Engineer: The surface our antibody Fv covers is a helical face and the N-terminal tail of the bacterial exodeoxyribonuclease 7 small subunit.

The target: MPAKKLTFEKAVSRLEEIAEKLESGELPLEESLKIFKEGIELSRWCSQVLNQTESDIKKLVKLEGKKFKLEALDLEAEDEA

The starting Fv: VH: QVQLVQSGAEVKKPGSSVKVSCKASGGSLSDYVVSWVRQAPGQGLEWMGWITPKYEWVNYAQKFQGRVIITADESSNTAYMELNSLKSEDTAVYYCAKATPNFYFGVGDDGEEVEEIWGQGTMVTVSS VL: DIVLTQTPLSLPVSLGDQASISCRSSQSLLDNNGINFLHWYLQKPGQSPKLLIYKASNRASGVPDRFSGSGSGTDFTLKISRVEAEDLGVYFCSQTFNPNSITFGAGTKLELK

Predicted starting complex, target first:
């Protein structure tokens, strides 16, 4: 059976499912421990995805700042005509 | 201590596929993340993807998305990497490596040890 | 992708020298918890890579204390206080800050003069 590609949406959906199963209190101990550990790993992975996303956003904000500065200079040059 | 033993060298034609195995001995792959990394002759290291064998979540480097399939069989303590549509530039040594999850997914850090071990490598040569 | 740039690419030494290798990242590898996701490996000729230092400064099990890592954010350094013959080989830095796009530096070859 092929492994499933992990995406942020699938990780969140699985975390919600894990929380619901653990809340029910109906799982045997061994199964509860297994899905709890899965939840920890998924939570850690999600956190790092968010850290990388924050870094990507910071790069975009910095680039837009440089772009705005260049556009302001162009507007000053055009006013000369 | 745990060792990772990979399948033997392979010679393949362009357009074919290869499947490399990686078996852990002296310990279990459960509770670890297994990565695949390749190294072309005289070149650096290139990550291909990882799998969590117990939960069967996988992710792939964008370069290999659509050509690589990483799987694991927890009962045989073996991970696999299959690379399809081989080209001459896929000639490389292919490594598996296993690590504790906190090496890859590192919010946490609870002062536990990080462990990371590599297999011996499998040479795959793609030529006509 | 996060690009890691190592300098120098070749480092000739005599046994007993101190050696220093730099790795620079195209973006910060420091997370919100103060952890740097930068690691160092040694690959000896004919062998697979072996983890030396993880998360910038932590020695992996069995690694001698003559190896040390330092740095944060974008600039990292591996130092060997007294090079021994078993230390010769290629050193790589690697980042796992993006767990879906792991990358490596091009390597630094530590070799005898």
């Amino acid at each position: 059976m092929p492994a499933k590609k992990l995406t942020f949406e699938k990780a969140v959906s699985r975390l919600e499912e894990i929380a619901e199963k653990l809340e029910s209190g109906e799982l045997p101990l061994e199964e509860s421990l297994k899905i709890f550990k899965e939840g920890i790993e998924l939570s850690r992975w999600c956190s790092q995805v968010l850290n990388q996303t924050e870094s990507d956003i910071k790069k975009l904000v910095k680039l837009e700042g440089k772009k705005f500065k260049l556009e302001a200079l162009d507007l000053e040059a055009e006013d000369e005509a | 201590q745990v060792q990772l033993v990979q399948s033997g060298a392979e010679v393949k034609k362009p357009g074919s596929s290869v499947k490399v195995s990686c078996k852990a001995s002296g310990g279990s792959l459960s509770d670890y993340v297994v990565s695949w990394v390749r190294q072309a002759p005289g070149q650096g290291l290139e990550w291909m993807g990882w799998i969590t064998p117990k939960y069967e979540w996988v992710n792939y480097a964008q370069k290999f998305q659509g050509r690589v399939i990483i799987t694991a069989d927890e009962s045989s303590n073996t991970a696999y990497m299959e690379l399809n549509s081989l080209k001459s530039e896929d000639t490389a040594v292919y490594y598996c490596a296993k690590a504790t999850p906190n090496f890859y997914f590192g919010v946490g850090d609870d002062g536990e040890e990080v462990e990371e071990i590599w297999g011996q490598g499998t040479m795959v040569t793609v030529s006509s | 992708d996060i690009v890691l740039t190592q300098t120098p690419l070749s480092l000739p030494v005599s046994l007993g020298d101190q050696a220093s290798i730099s790795c620079r990242s195209s973006q910060s590898l420091l997370d919100n918890n103060g952890i740097n996701f930068l690691h160092w490996y040694l690959q000896k000729p004919g062998q697979s890579p072996k983890l030396l230092i993880y998360k910038a400064s932590n020695r992996a099990s069995g690694v001698p204390d003559r190896f040390s890592g330092s740095g944060s954010g974008t600039d990292f350094t591996l130092k060997i206080s007294r090079v021994e013959a078993e230390d010769l080989g290629v050193y790589f830095c690697s980042q796992t800050f993006n767990p879906n796009s792991i990358t490596f530096g091009a390597g630094t070859k530590l070799e005898l003069k």

Analyst: All structures and binding outcomes here are predictions from modeled interfaces, not measurements. Numbering runs sequentially along each chain. H: and L: mark the binder's heavy and light chains, and unprefixed residues are the target's.

Engineer: Take H:Y55G with L:F97V. H:Tyr55 lies against Lys34, Lys37, Glu38 and Glu41, with hydrogen bonds to the helix backbone. L:Phe97 rests on Asn51 and Gln52.

Analyst: The pair is predicted to be harmful. Glycine only grazes Ala3, and valine keeps just a backbone hydrogen bond to Gln48. Losing either ring's broad contact could be responsible.

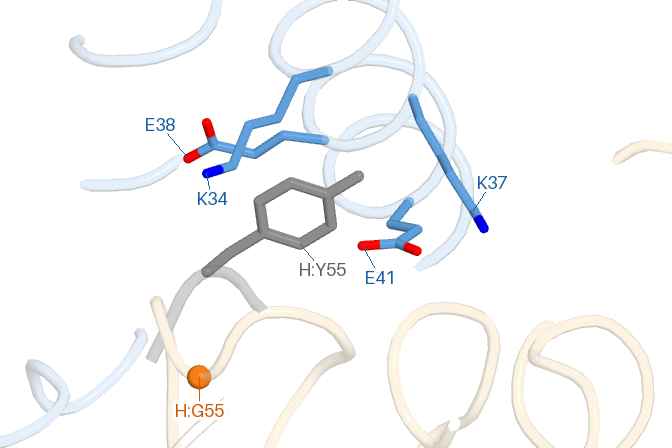
H:Y55G beside Lys34, Lys37, Glu38 and Glu41, with the old side chain gray, the new one orange and target residues blue. The close-ups each come from a single predicted structure, whose polar contacts are dashed; the discussion ignores those that don't recur across predictions.

Engineer: What about H:V107F? That CDR-H3 valine touches Ser47.

Analyst: It is predicted to be harmful. Phenylalanine lies on Arg44 instead, and its bulk may fit the loop less well.

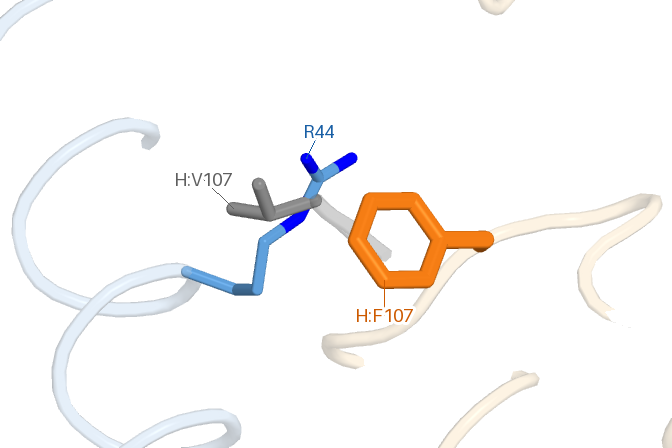
H:V107F near Arg44, with the old binder laid onto the new pose.

Engineer: And H:T52I with L:P99L? H:Thr52 brushes Glu41, while L:Pro99 sits against Trp45 and Gln48.

Analyst: This mutant is predicted to be very harmful, with no reliable docked arrangement. Proline's rigid ring may shape CDR-L3 against Trp45, but either edit could be the cause.

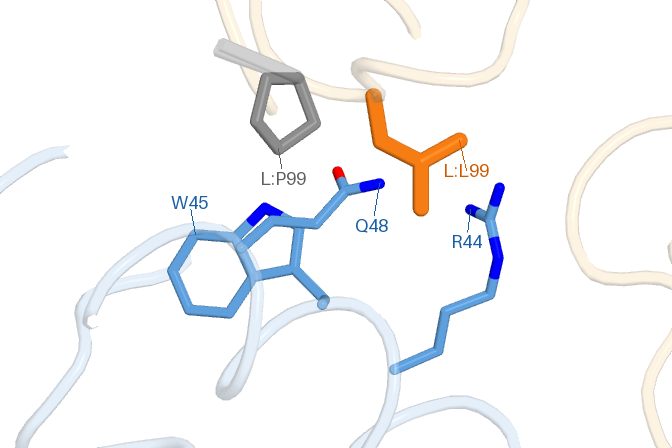
L:P99L beside Arg44, Trp45 and Gln48.

Engineer: Does L:F97L alone change things, replacing the ring on Asn51 and Gln52?

Analyst: The edit is predicted to be harmful. The backbone bond to Gln48 survives, but the packing goes, as does L:Gln27's hydrogen bond to Ser55. A flat ring probably covers these amide side chains better than branched leucine.

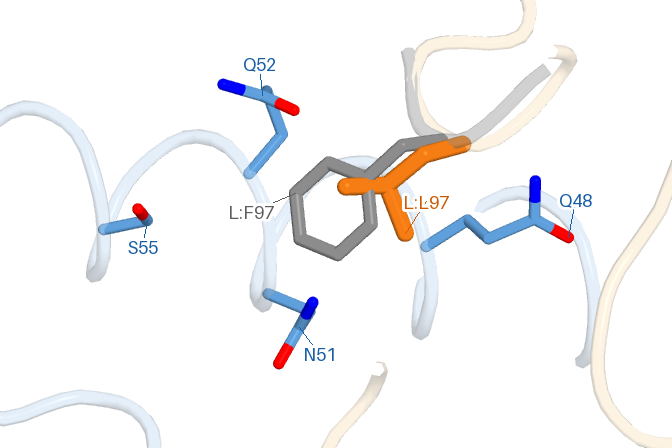
L:F97L among Gln48, Asn51, Gln52 and Ser55.

Engineer: Consider H:V58W with H:Y104N. H:Val58 touches Ala3 and pairs its backbone with Lys4 and Leu6. H:Tyr104's backbone bonds to Gln48.

Analyst: Together they are predicted to be helpful, giving a new best design so far. Tryptophan keeps the pairing, spreads over Ala3, Lys4 and Lys5, and hydrogen-bonds to Ala3's backbone. Asparagine hardly reaches Gln48. Fuller coverage of the tail plausibly outweighs losses elsewhere, though neither edit is seen alone.

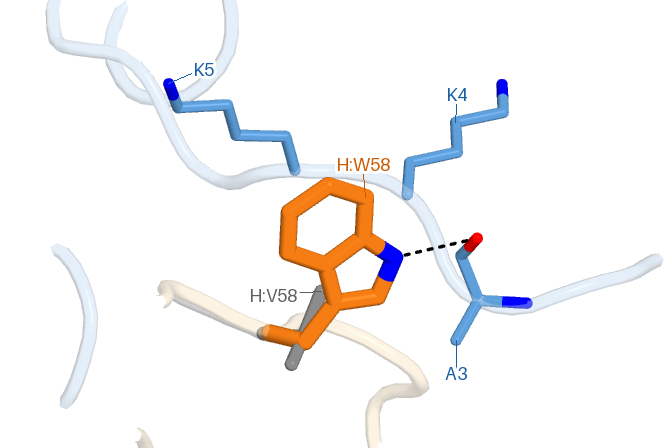
H:V58W against Ala3, Lys4 and Lys5.

Engineer: On that background, how does H:D109Y fare? The aspartate forms a salt bridge with Arg44.

Analyst: It is predicted to be strongly harmful. Tyrosine only skims Arg44, and CDR-H2 loses contacts with Lys34 and Lys4. The arginine seems to favor a negative partner.

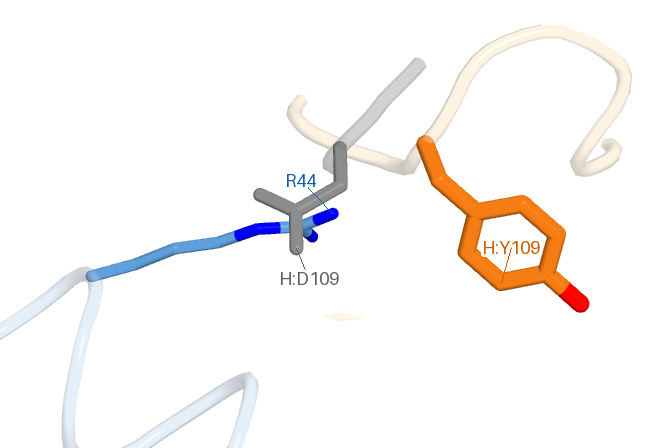
H:D109Y near Arg44, with the old binder laid onto the new pose.

Engineer: What of H:Y55I, where the tyrosine now rests on Glu38?

Analyst: That is predicted to be very harmful, and the Fv finds no dependable placement. Hydrophobicity alone apparently cannot replace a flat, polar-tipped ring on this charged helix.

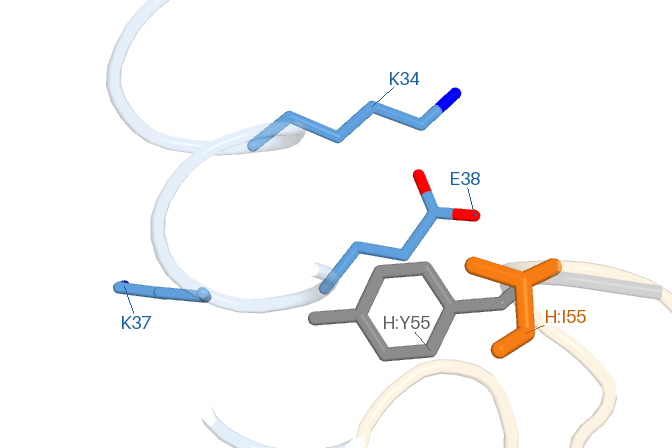
H:Y55I near Lys34, Lys37 and Glu38, with the mutant laid onto the earlier design's pose.

Engineer: Suppose H:N102S accompanies L:F97L. H:Asn102 has no consistent contact, and L:Phe97 still covers Asn51 and Gln52.

Analyst: The combination is predicted to be severely harmful, leaving the docking uncertain. Leucine was already unfavorable, but the larger drop could reflect serine or the changed background.

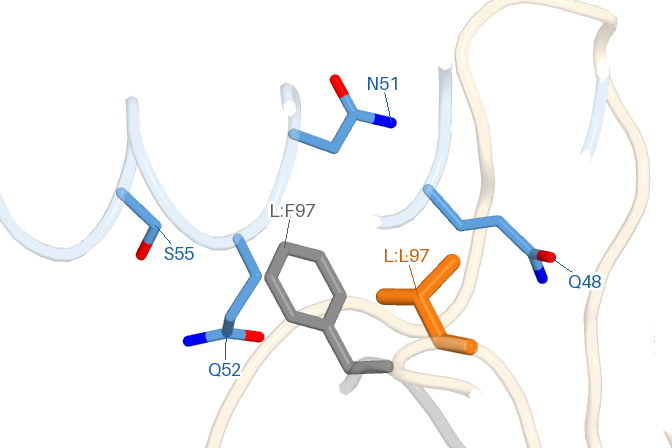
L:F97L near Gln48, Asn51, Gln52 and Ser55.

Engineer: And L:P99A by itself, removing the proline against Trp45 and Gln48?

Analyst: It is predicted to be very harmful, with no trustworthy complex. Since small alanine fares like the earlier leucine-containing mutant, proline's ring shape and backbone restraint probably matter more than size.

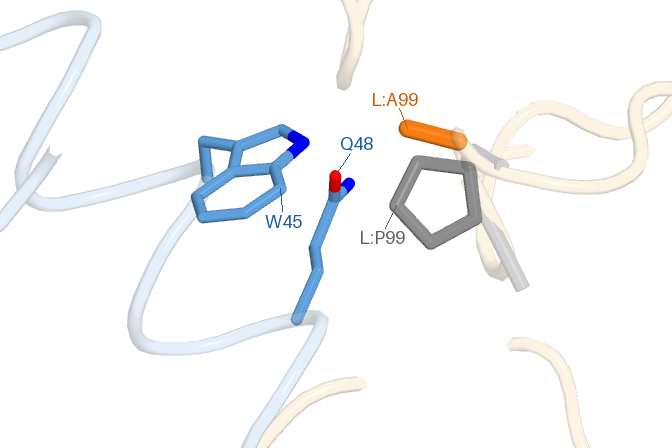
L:P99A beside Trp45 and Gln48.

Engineer: H:Pro101 leans on Glu41. What does H:P101M do?

Analyst: This edit is predicted to be strongly harmful. Methionine still touches Glu41, but contacts with Lys34, Lys4 and Trp45 are lost elsewhere. A looser CDR-H3 may shift the whole fit.

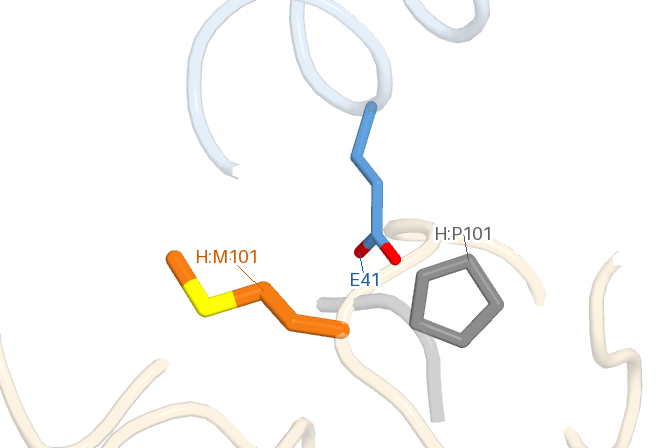
H:P101M at Glu41, with the old binder laid onto the new pose.

Engineer: How about H:I51F with L:N98Y? H:Ile51 grazes Ala3, and L:Asn98 lies against Gln52.

Analyst: They are predicted to be very harmful, and no convincing binding mode emerges. Either new ring might crowd its surroundings.

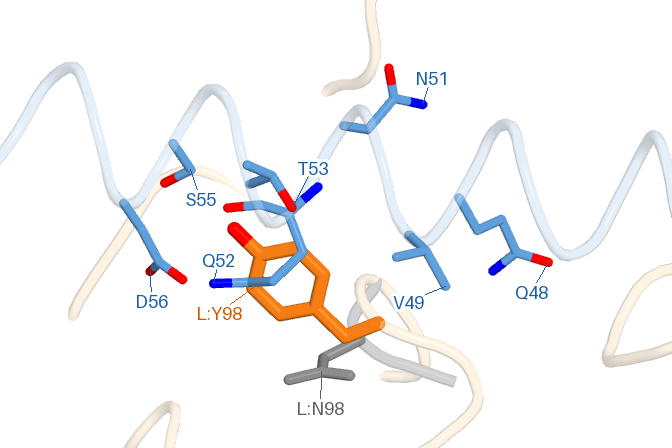
L:N98Y near Gln48, Asn51, Gln52 and Ser55, with the mutant laid onto the earlier design's pose.

Engineer: Take H:K54E with H:N102D. H:Lys54 touches Lys34, while H:Asn102 has no regular partner.

Analyst: The pair is predicted to be harmless, scarcely differing from the best design so far, and is not kept. Glutamate still lies against Lys34, and aspartate only brushes Arg44. Neither forms a salt bridge, which may be why the added negative charge brings no gain.

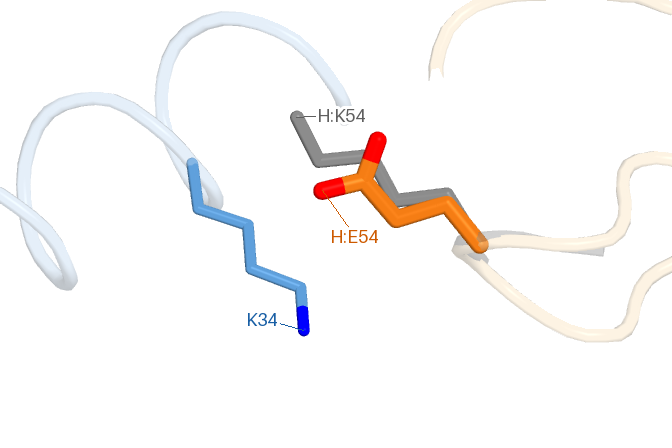
H:K54E beside Lys34.

Engineer: What about L:D31N with L:N32R? L:Asp31 is just within reach of Asn51, and L:Asn32 hydrogen-bonds to it.

Analyst: This mutant is predicted to be helpful and becomes the best design so far. Arginine forms a salt bridge with Glu54, while L:Asn31 stays marginal. Both edits make CDR-L1 more positive near that glutamate, so both may contribute.

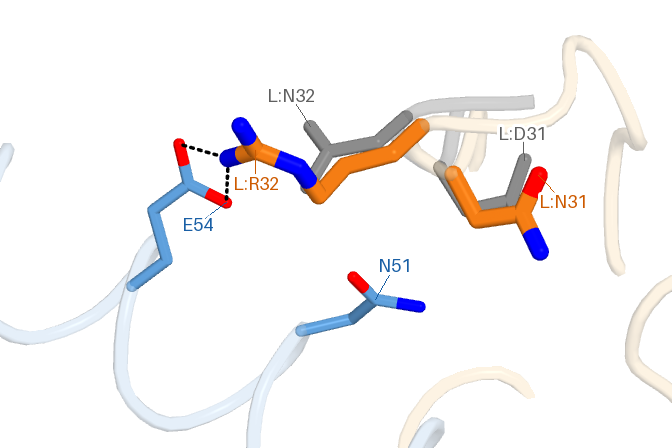
L:N32R and L:D31N near Asn51 and Glu54.

Engineer: From there, consider H:Y55P with H:D109E. H:Tyr55 spans Lys34, Lys37, Glu38 and Glu41 with bonds to the backbone, and H:Asp109 now only skims Arg44.

Analyst: These are predicted to be harmful. Glutamate makes a salt bridge with Arg44, and H:Phe103 gains packing, but proline hardly touches Glu38. Losing tyrosine is the likelier cause, given the other replacements there.

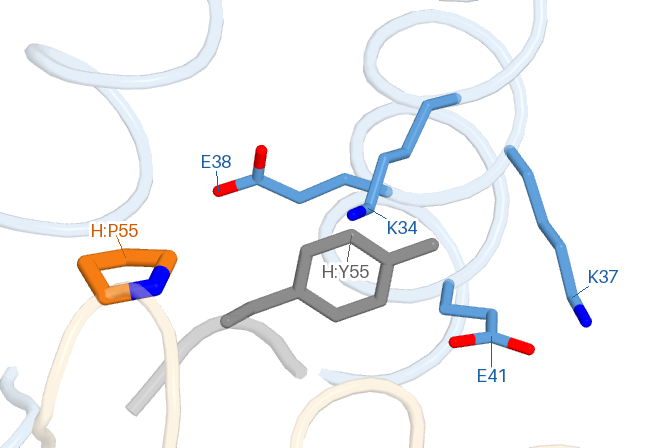
H:Y55P near Lys34, Lys37, Glu38 and Glu41.

Engineer: And H:F105D? The phenylalanine sits on Arg44 and Trp45.

Analyst: It is predicted to be harmful. Aspartate hydrogen-bonds to Ser47 instead of pairing with Arg44. H:Phe103 moves onto the vacated patch, apparently without making up for the lost ring.

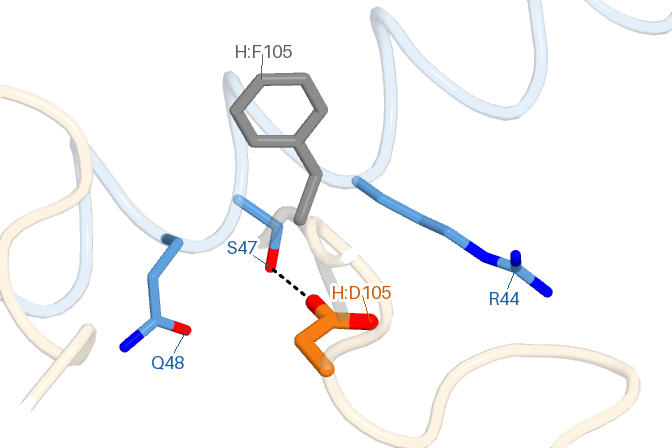
H:F105D near Arg44, Ser47 and Gln48, with the old binder laid onto the new pose.

Engineer: What does H:E56K do? The glutamate touches Met1, Pro2 and Ala3, and its backbone pairs with Lys4.

Analyst: It is predicted to be helpful and is kept. Lysine retains the Ala3 contact and the pairing. L:Asn31 gains a hydrogen bond to Gln48, while H:Tyr55 loses its bonds to the helix backbone. These contacts don't clearly explain the gain.

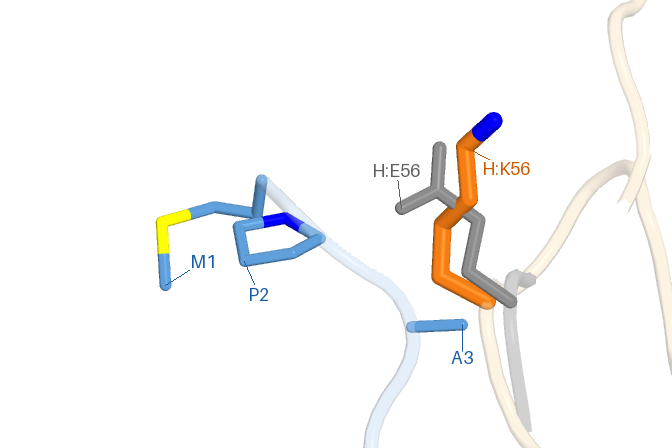
H:E56K beside Met1, Pro2 and Ala3.

Engineer: Which design comes out best overall?

Analyst: The one carrying H:E56K, H:V58W, H:Y104N, L:D31N and L:N32R. It is predicted to bind far better than the start, with moderate confidence in the interface.

Its sequence: VH: QVQLVQSGAEVKKPGSSVKVSCKASGGSLSDYVVSWVRQAPGQGLEWMGWITPKYKWWNYAQKFQGRVIITADESSNTAYMELNSLKSEDTAVYYCAKATPNFNFGVGDDGEEVEEIWGQGTMVTVSS VL: DIVLTQTPLSLPVSLGDQASISCRSSQSLLNRNGINFLHWYLQKPGQSPKLLIYKASNRASGVPDRFSGSGSGTDFTLKISRVEAEDLGVYFCSQTFNPNSITFGAGTKLELK

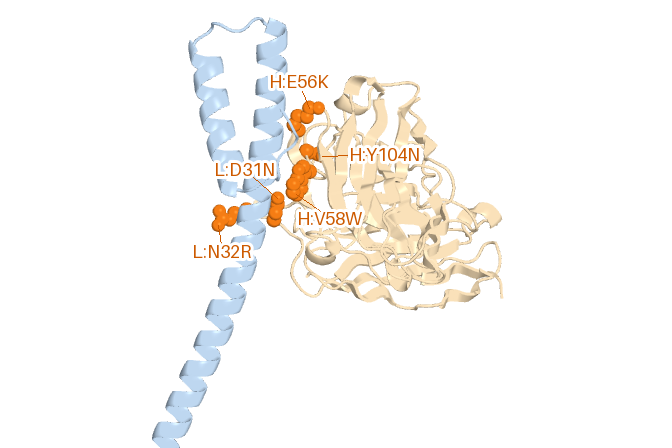
The whole final complex, with the target pale blue, the binder pale orange and side chains that differ from the start as orange spheres.

Engineer: So what does this target want from a binder?

Analyst: The predictions favor CDR-H2 pairing its backbone with the tail at Lys4 and Leu6, with H:Trp58 and the unedited H:Trp57 covering it and lysine preferred to glutamate at H:56. Along the helices, they favor aromatic rings: H:Tyr55 at Lys37 and Glu38, H:Phe105 at Trp45, and L:Phe97 at Asn51 and Gln52. Charges look most useful when they reach a partner, with an acid at H:109 for Arg44 and arginine at L:32 for Glu54. They favor keeping L:Pro99 and H:Pro101, and disfavor replacing those aromatics with non-aromatic residues or putting bulky rings at H:107 and H:109.